The starting design was a 71-residue minibinder that laid two of its helices against a mostly helical face of the target, an HPt domain-containing protein from Imperialibacter.

Target: MNFENLDSLYRSSPGAYKQLLEFMYQEFEKAQSKITSSIEKGDSTAFSHLKHKIFSTLNTLEYVELMDALTQVTSFYEGDKSVSAKELTFRVSDLFQHLFHRLDDKIAELDELKVM

Starting design: MSEERREKFFRILKEALEERGRPPPAAALDKLKDEDLSWEDRRRVLKEALGLSEKEAKIILALFRFFLEPV

The two are predicted to dock like this:
Amino acid sequence: MNFENLDSLYRSSPGAYKQLLEFMYQEFEKAQSKITSSIEKGDSTAFSHLKHKIFSTLNTLEYVELMDALTQVTSFYEGDKSVSAKELTFRVSDLFQHLFHRLDDKIAELDELKVM
Amino acid sequence: MSEERREKFFRILKEALEERGRPPPAAALDKLKDEDLSWEDRRRVLKEALGLSEKEAKIILALFRFFLEPV
Repeated sequence: MNFENLDSLYRSSPGAYKQLLEFMYQEFEKAQSKITSSIEKGDSTAFSHLKHKIFSTLNTLEYVELMDALTQVTSFYEGDKSVSAKELTFRVSDLFQHLFHRLDDKIAELDELKVM
Repeated sequence: MSEERREKFFRILKEALEERGRPPPAAALDKLKDEDLSWEDRRRVLKEALGLSEKEAKIILALFRFFLEPV
């Protein structure tokens, strides 16, 4: 996971960039909660819509590990029970926690740049 | 859907484009706000009216989907 793609668009606008990342943080928190719930309930339709909503942004962040985990949940609904729903939920949650740490660190980095 | 989220997304986008030294044309921003606009037409507005590269347009379209698409 890296910020190279977002940097290419927003680095000249650190105030807007920080606001974007704060907005993304809030929306990713909501997405994690809804995704976790959809896996626990076995609601494959809700999961598919949530995955579709966030997947292009995860690709922009090059967050391959979370993209792979979400694809494994799709495979689980398609009959691949090699990994349990509980294990998938823990993996997805752990990868989201890493995402939140990276967003916090990037926002702090941008706060240092705005004095420039 | 939430008008608050839509307003916030477009405000951030407008500010980013202004800080690149060229305030975006108001008509182009208004066109992007049209909920019935196809993804291809949004891509065309971003590139042609707002002067963004193909890569930049793809990033913003991902963010459109992320912030504005209903569940």

Binder helix 1 ran from target F23 toward the loop at S13, with its I12 resting on target A16, Q19 and L20. Helix 4 supplied a row of hydrophobic side chains, I59, L63, F66 and F67, and the binder's tail ended at target L50 and K53. Every structure and outcome here reflects a computational prediction of the interface, and none was measured in a laboratory. Each trial mutated the best design so far, called the reference, and was compared with it.

## Trial 1: A16→N

With A16→N in helix 1, the design ranked level with the start. The alanine had touched target Y10 and made a backbone hydrogen bond with target S13. Asparagine kept both partners and added a hydrogen bond to the backbone of target L9. That bond may only have repaid the cost of stripping water from the amide. Alanine stayed.

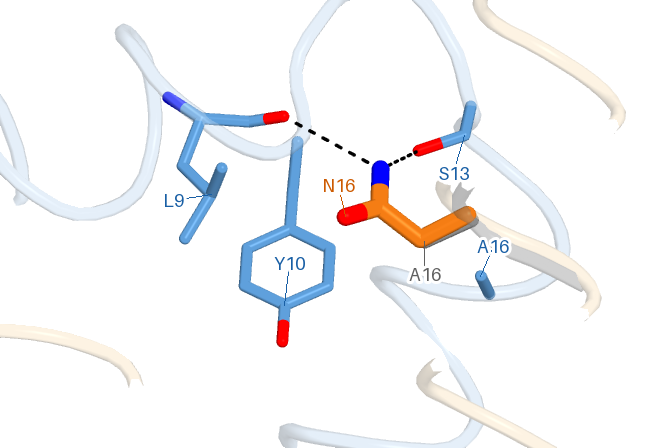
A16→N beside target L9, Y10 and S13, with the old side chain in gray, the new one in orange and target residues in blue. These views use one predicted model apiece and draw its polar contacts as dashes; the description keeps to bonds found in a majority of the models.

## Trial 2: E19→L, E56→S, R65→V

Together, E19→L in helix 1 and E56→S and R65→V in helix 4 were predicted to diminish binding. Leucine still met target S13, but serine only grazed target L9, where glutamate had packed. Valine kept arginine's contact with target K53 while losing its packing and hydrogen bond with H52. Shortening two helix 4 side chains probably thinned the interface, though neither could be blamed separately. The set was dropped.

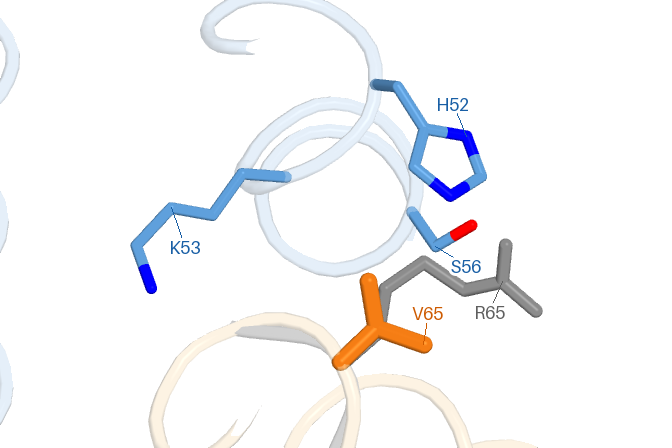
R65→V with target H52, K53 and S56.

## Trial 3: R5→K

The helix 1 mutation R5→K was expected to enhance affinity, and it became the reference. Arginine had lain on target F23, near the like charges of target K30 and K53. Lysine stayed on F23, formed a salt bridge with target E27 and had less positive charge close by. A better electrostatic fit was the likely advantage over arginine.

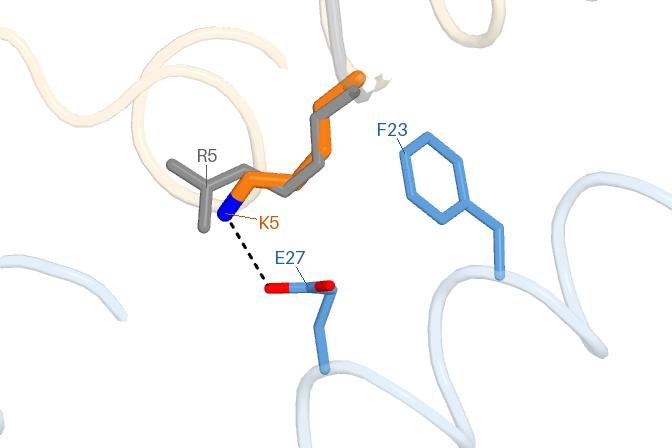
R5→K next to target F23 and E27.

## Trial 4: I59→L

I59→L in helix 4 ranked worse and was discarded. Isoleucine had packed against target N5, L9 and T60, and leucine traded L9 for L6. Elsewhere, binder R20 picked up target L9, while binder R65 let go of target H52 and K53. Leucine branches one carbon farther from the backbone, so its shape may have changed how the helix sat.

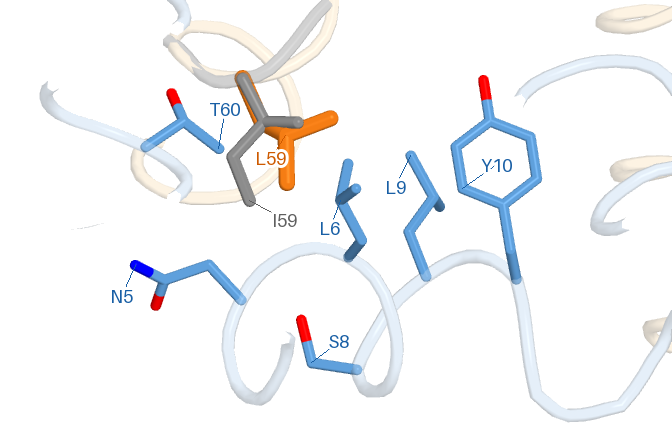
I59→L among target N5, L6, L9 and T60.

## Trial 5: L52→M, A62→L, E69→K

Combining A62→L in helix 4 with the loop mutations L52→M and E69→K left predicted binding about unchanged. Neither residue at position 52 held a steady target contact. Leucine 62 packed against target S56 and T57 but lacked alanine's backbone hydrogen bond to T57. Lysine 69 hydrogen-bonded to target H52 and K53, where glutamate had only brushed K53. Losses elsewhere, including the bond from binder R65 to target H52, may have offset these gains. None of the mutations was kept.

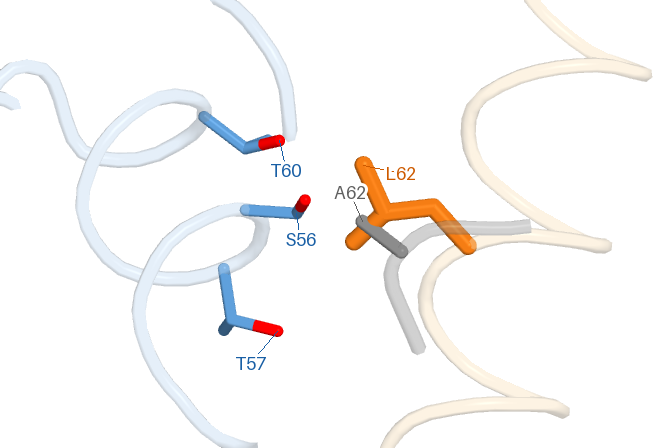
A62→L facing target S56, T57 and T60.

## Trial 6: F67→L

The design with F67→L in helix 4 was expected to be a stronger binder and took over as the reference. Leucine retained the ring's contacts with target F23, M24 and E27 and gave up target L20, while binder L63 now reached target M24. The smaller side chain plausibly let the neighboring hydrophobic surfaces settle together.

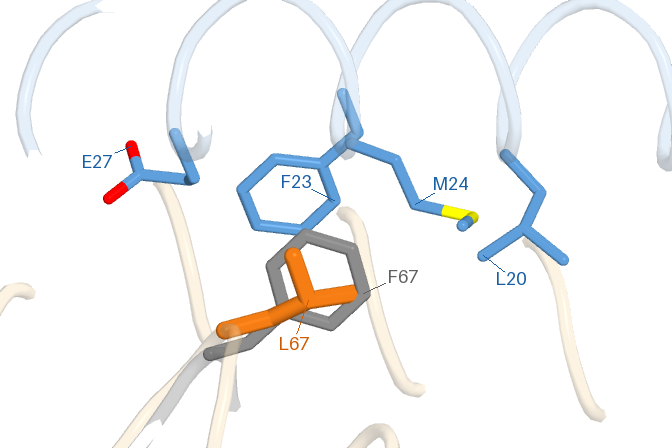
F67→L against target L20, F23, M24 and E27.

## Trial 7: K55→R

K55→R in helix 4 made no clear difference to the ranking, so lysine remained. Lysine had hydrogen-bonded to target N5, and arginine bonded to both N5 and S8. Water competes for polar groups at the rim of an interface, which could explain why the addition mattered so little.

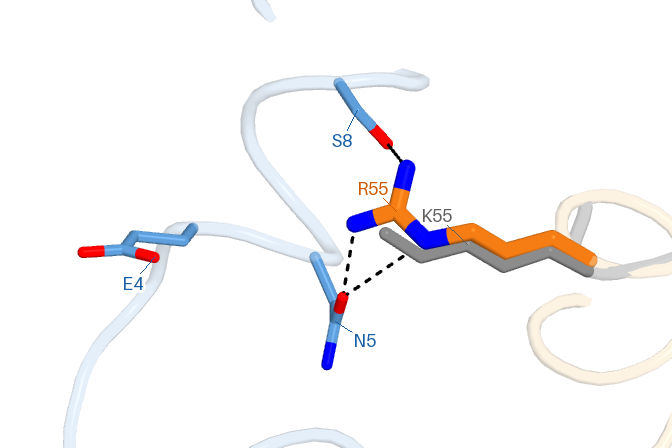
K55→R near target E4, N5 and S8.

## Trial 8: K5→Y, R20→L, I59→N

Expected affinity held steady with K5→Y and R20→L in helix 1 and I59→N in helix 4. Tyrosine stayed on target F23 without the salt bridge to E27. Leucine settled onto target L9, which arginine had scarcely reached. Asparagine lost isoleucine's contact with L9 but hydrogen-bonded to target T60. Gains and losses may have canceled, and the salt bridge seemed dispensable in this combination. The reference was unchanged.

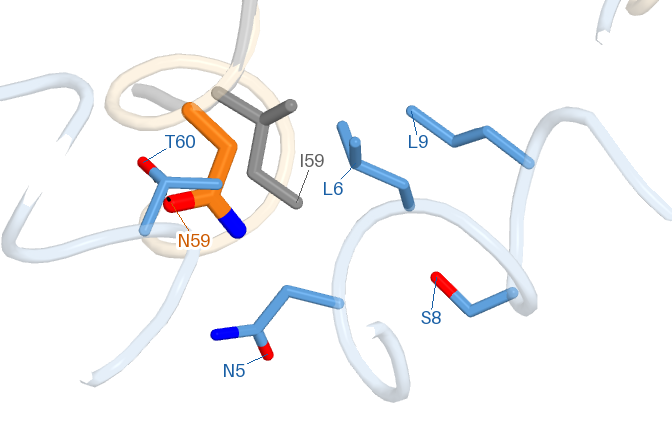
I59→N with target N5, L9 and T60.

## Trial 9: I59→T, E69→M, V71→D

I59→T in helix 4, joined by E69→M and V71→D in the tail, was predicted to boost binding, and all three entered the reference. Threonine, branched at the same carbon as isoleucine, kept target L9 and T60 but lost N5. Methionine preserved a backbone hydrogen bond with target K53. Valine 71 had rested on target L50 and K53, whereas aspartate kept L50 and formed salt bridges with target K34 and K53. This charge pairing was the most plausible source of the gain, although it was never tested alone.

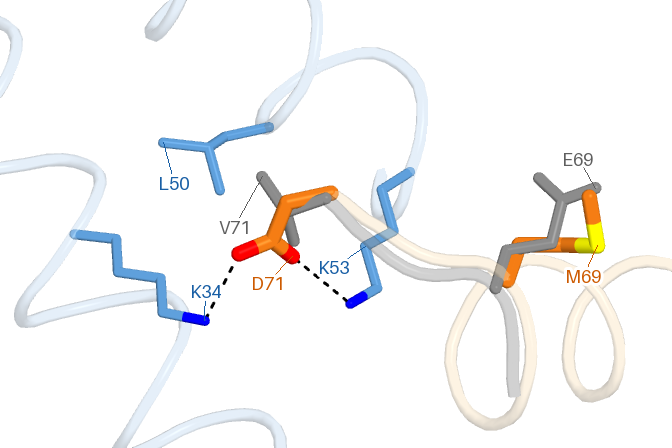
V71→D and E69→M with target K34, L50 and K53.

## Trial 10: F9→D, A62→S, P70→Q

The combination of F9→D in helix 1, A62→S in helix 4 and P70→Q in the tail ranked far worse and was rejected. The binder could not be placed reliably on the target, leaving no new contacts to interpret. Previously, F9 and P70 had only skimmed target F23 and K53, respectively, and A62 had sat against target S56 and T57. Replacing an aromatic ring with a charge might have disturbed the binder's own fold, but the cause remained unresolved.

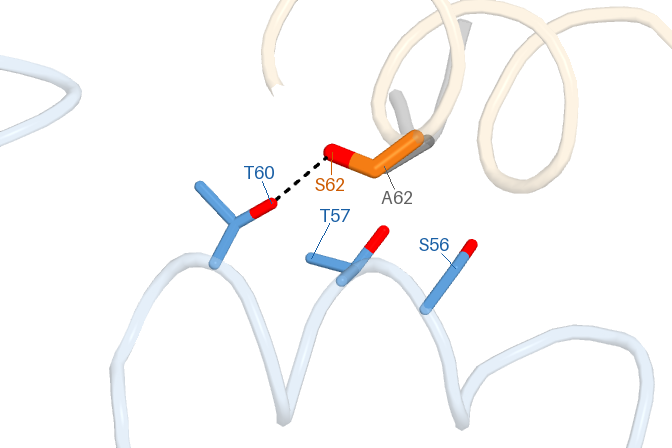
A62→S shown with target S56, T57 and T60.

## Trial 11: K5→M, E15→I, F66→Y

With K5→M and E15→I in helix 1 and F66→Y in helix 4, the design was expected to be a much weaker binder. Methionine kept target F23 but lost the E27 salt bridge, and isoleucine touched target A16 as glutamate had. F66 had nestled among target M24, E27, F28, I54 and T57. Tyrosine lost M24, gained K53 and hydrogen-bonded to the backbone of E27 and F28. Since trial 8 had tolerated losing the salt bridge, a hydroxyl in this largely nonpolar pocket was the leading suspect, though an unproven one. The reference stood.

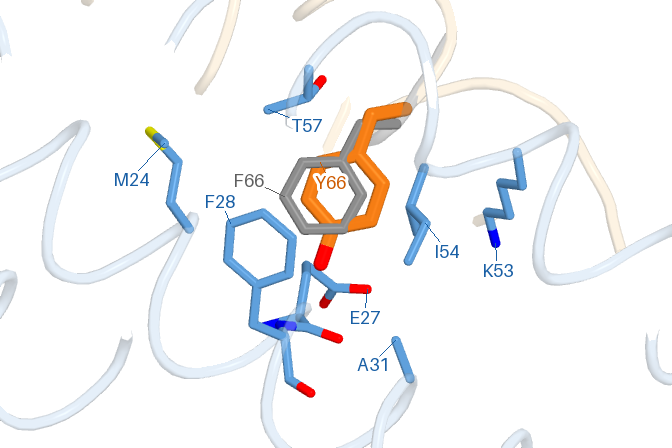
F66→Y among target M24, E27, F28, K53, I54 and T57.

## Trial 12: E15→L, I60→E, M69→E

E15→L in helix 1, I60→E in helix 4 and M69→E in the tail ranked about even with the reference and were not retained. Position 15 still touched target A16. Glutamate 60 kept isoleucine's contact with target L9 and added a hydrogen bond to Y10, while binder E56 and T59 slipped off L9. Position 69 kept its backbone bond to target K53, suggesting that methionine was not essential.

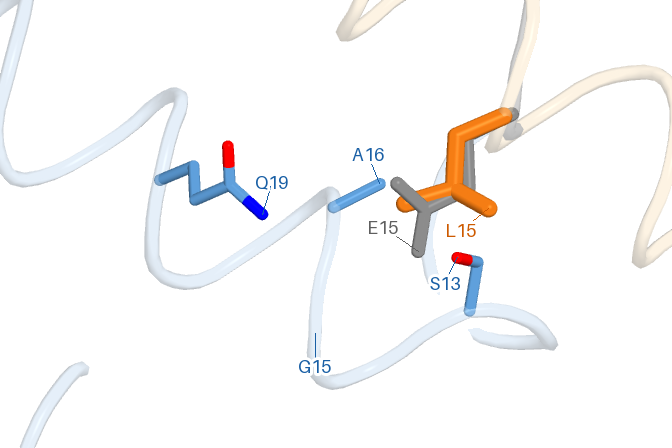
E15→L beside target S13, A16 and Q19.

## Trial 13: R65→Q

R65→Q in helix 4 was predicted neither to boost nor to diminish binding. Glutamine no longer packed against target H52 but preserved the hydrogen bond to it and the contact with target K53. A positive charge therefore appeared unnecessary here, though arginine stayed in the reference.

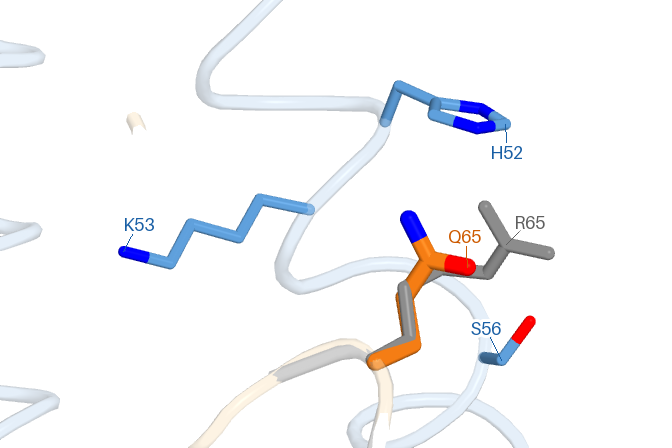
R65→Q next to target H52, K53 and S56.

## Trial 14: F66→L

After F66→L in helix 4, expected affinity was much the same, and phenylalanine was retained. Leucine reached the same pocket residues and added a hydrogen bond between its backbone and that of target K53, so the pocket apparently did not require an aromatic ring. Binder R65 lost its hold on target H52 and K53 at no net cost, which cautioned against blaming similar losses alone for trials 2 and 4.

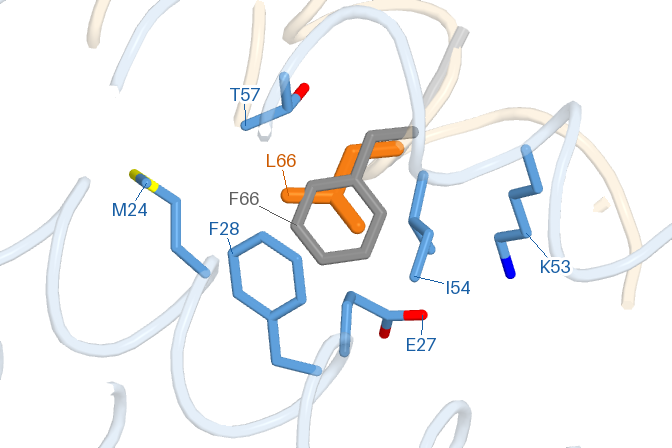
F66→L surrounded by target M24, E27, F28, K53, I54 and T57.

## Trial 15: K55→R

Tried again on the updated reference, K55→R ranked about the same and was left out. This time arginine simply leaned on target N5, in place of lysine's hydrogen bond. The exact form of this rim contact seemed unimportant.

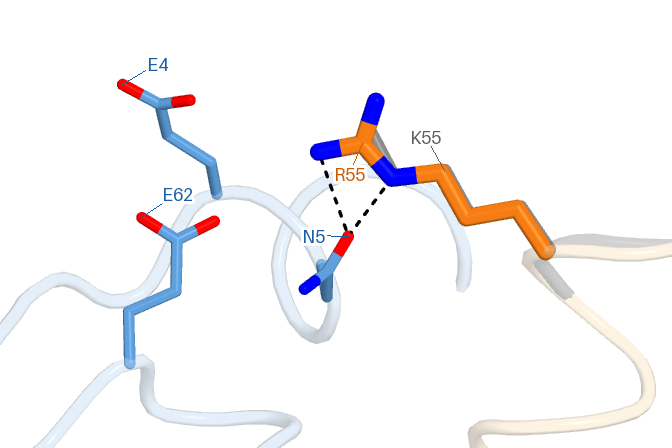
K55→R with target E4, N5 and E62.

## Trial 16: L13→A, R65→A, L67→V

L13→A in helix 1, with R65→A and L67→V in helix 4, was expected to reduce affinity sharply and was discarded. No trustworthy bound arrangement emerged, so new contacts could not explain the result. In the reference, L13 had lightly touched target Y10, R65 had engaged target H52 and K53, and L67 had covered target F23, M24 and E27. Shrinking all three may have removed too much packing, at the interface or within the binder.

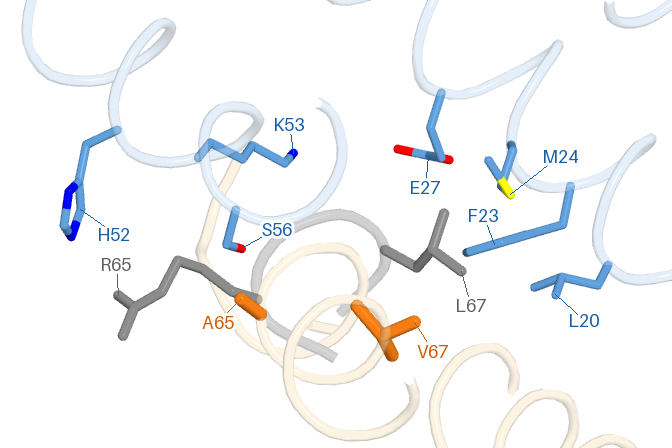
L67→V and R65→A shown with target F23, M24, E27, H52 and K53.

## The final design and what the target favored

The best design came from trial 9 and carried R5→K, I59→T, F67→L, E69→M and V71→D. It ranked far better than the start, and its interface was predicted with confidence.

Final design: MSEEKREKFFRILKEALEERGRPPPAAALDKLKDEDLSWEDRRRVLKEALGLSEKEAKTILALFRFLLMPD

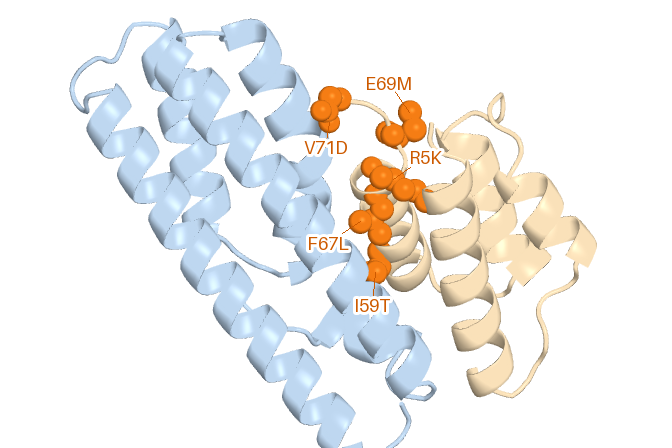
The whole final complex, with the target in pale blue, the binder in pale orange and side chains that differ from the start as orange spheres.

The predictions favored a hydrophobic center, with binder I12, L63, F66 and L67 covering target Y10, L20, F23, M24 and F28. Position 66 accepted phenylalanine or leucine, and position 67 preferred leucine to phenylalanine. At position 59, isoleucine did better than leucine, while threonine and asparagine were accommodated in combinations.

Around that center, they favored complementary charge: lysine at binder position 5 beside target E27 and, probably, aspartate at 71 between target K34 and K53. Position 65 accepted arginine or glutamine, both able to hydrogen-bond to target H52. Extra hydrogen bonds from positions 16 and 55 brought no predicted benefit.

The other changes to avoid were seen only in groups, so each remained a suspect: tyrosine at 66, a charge at 9, and shortened side chains at 13, 56, 65 and 67.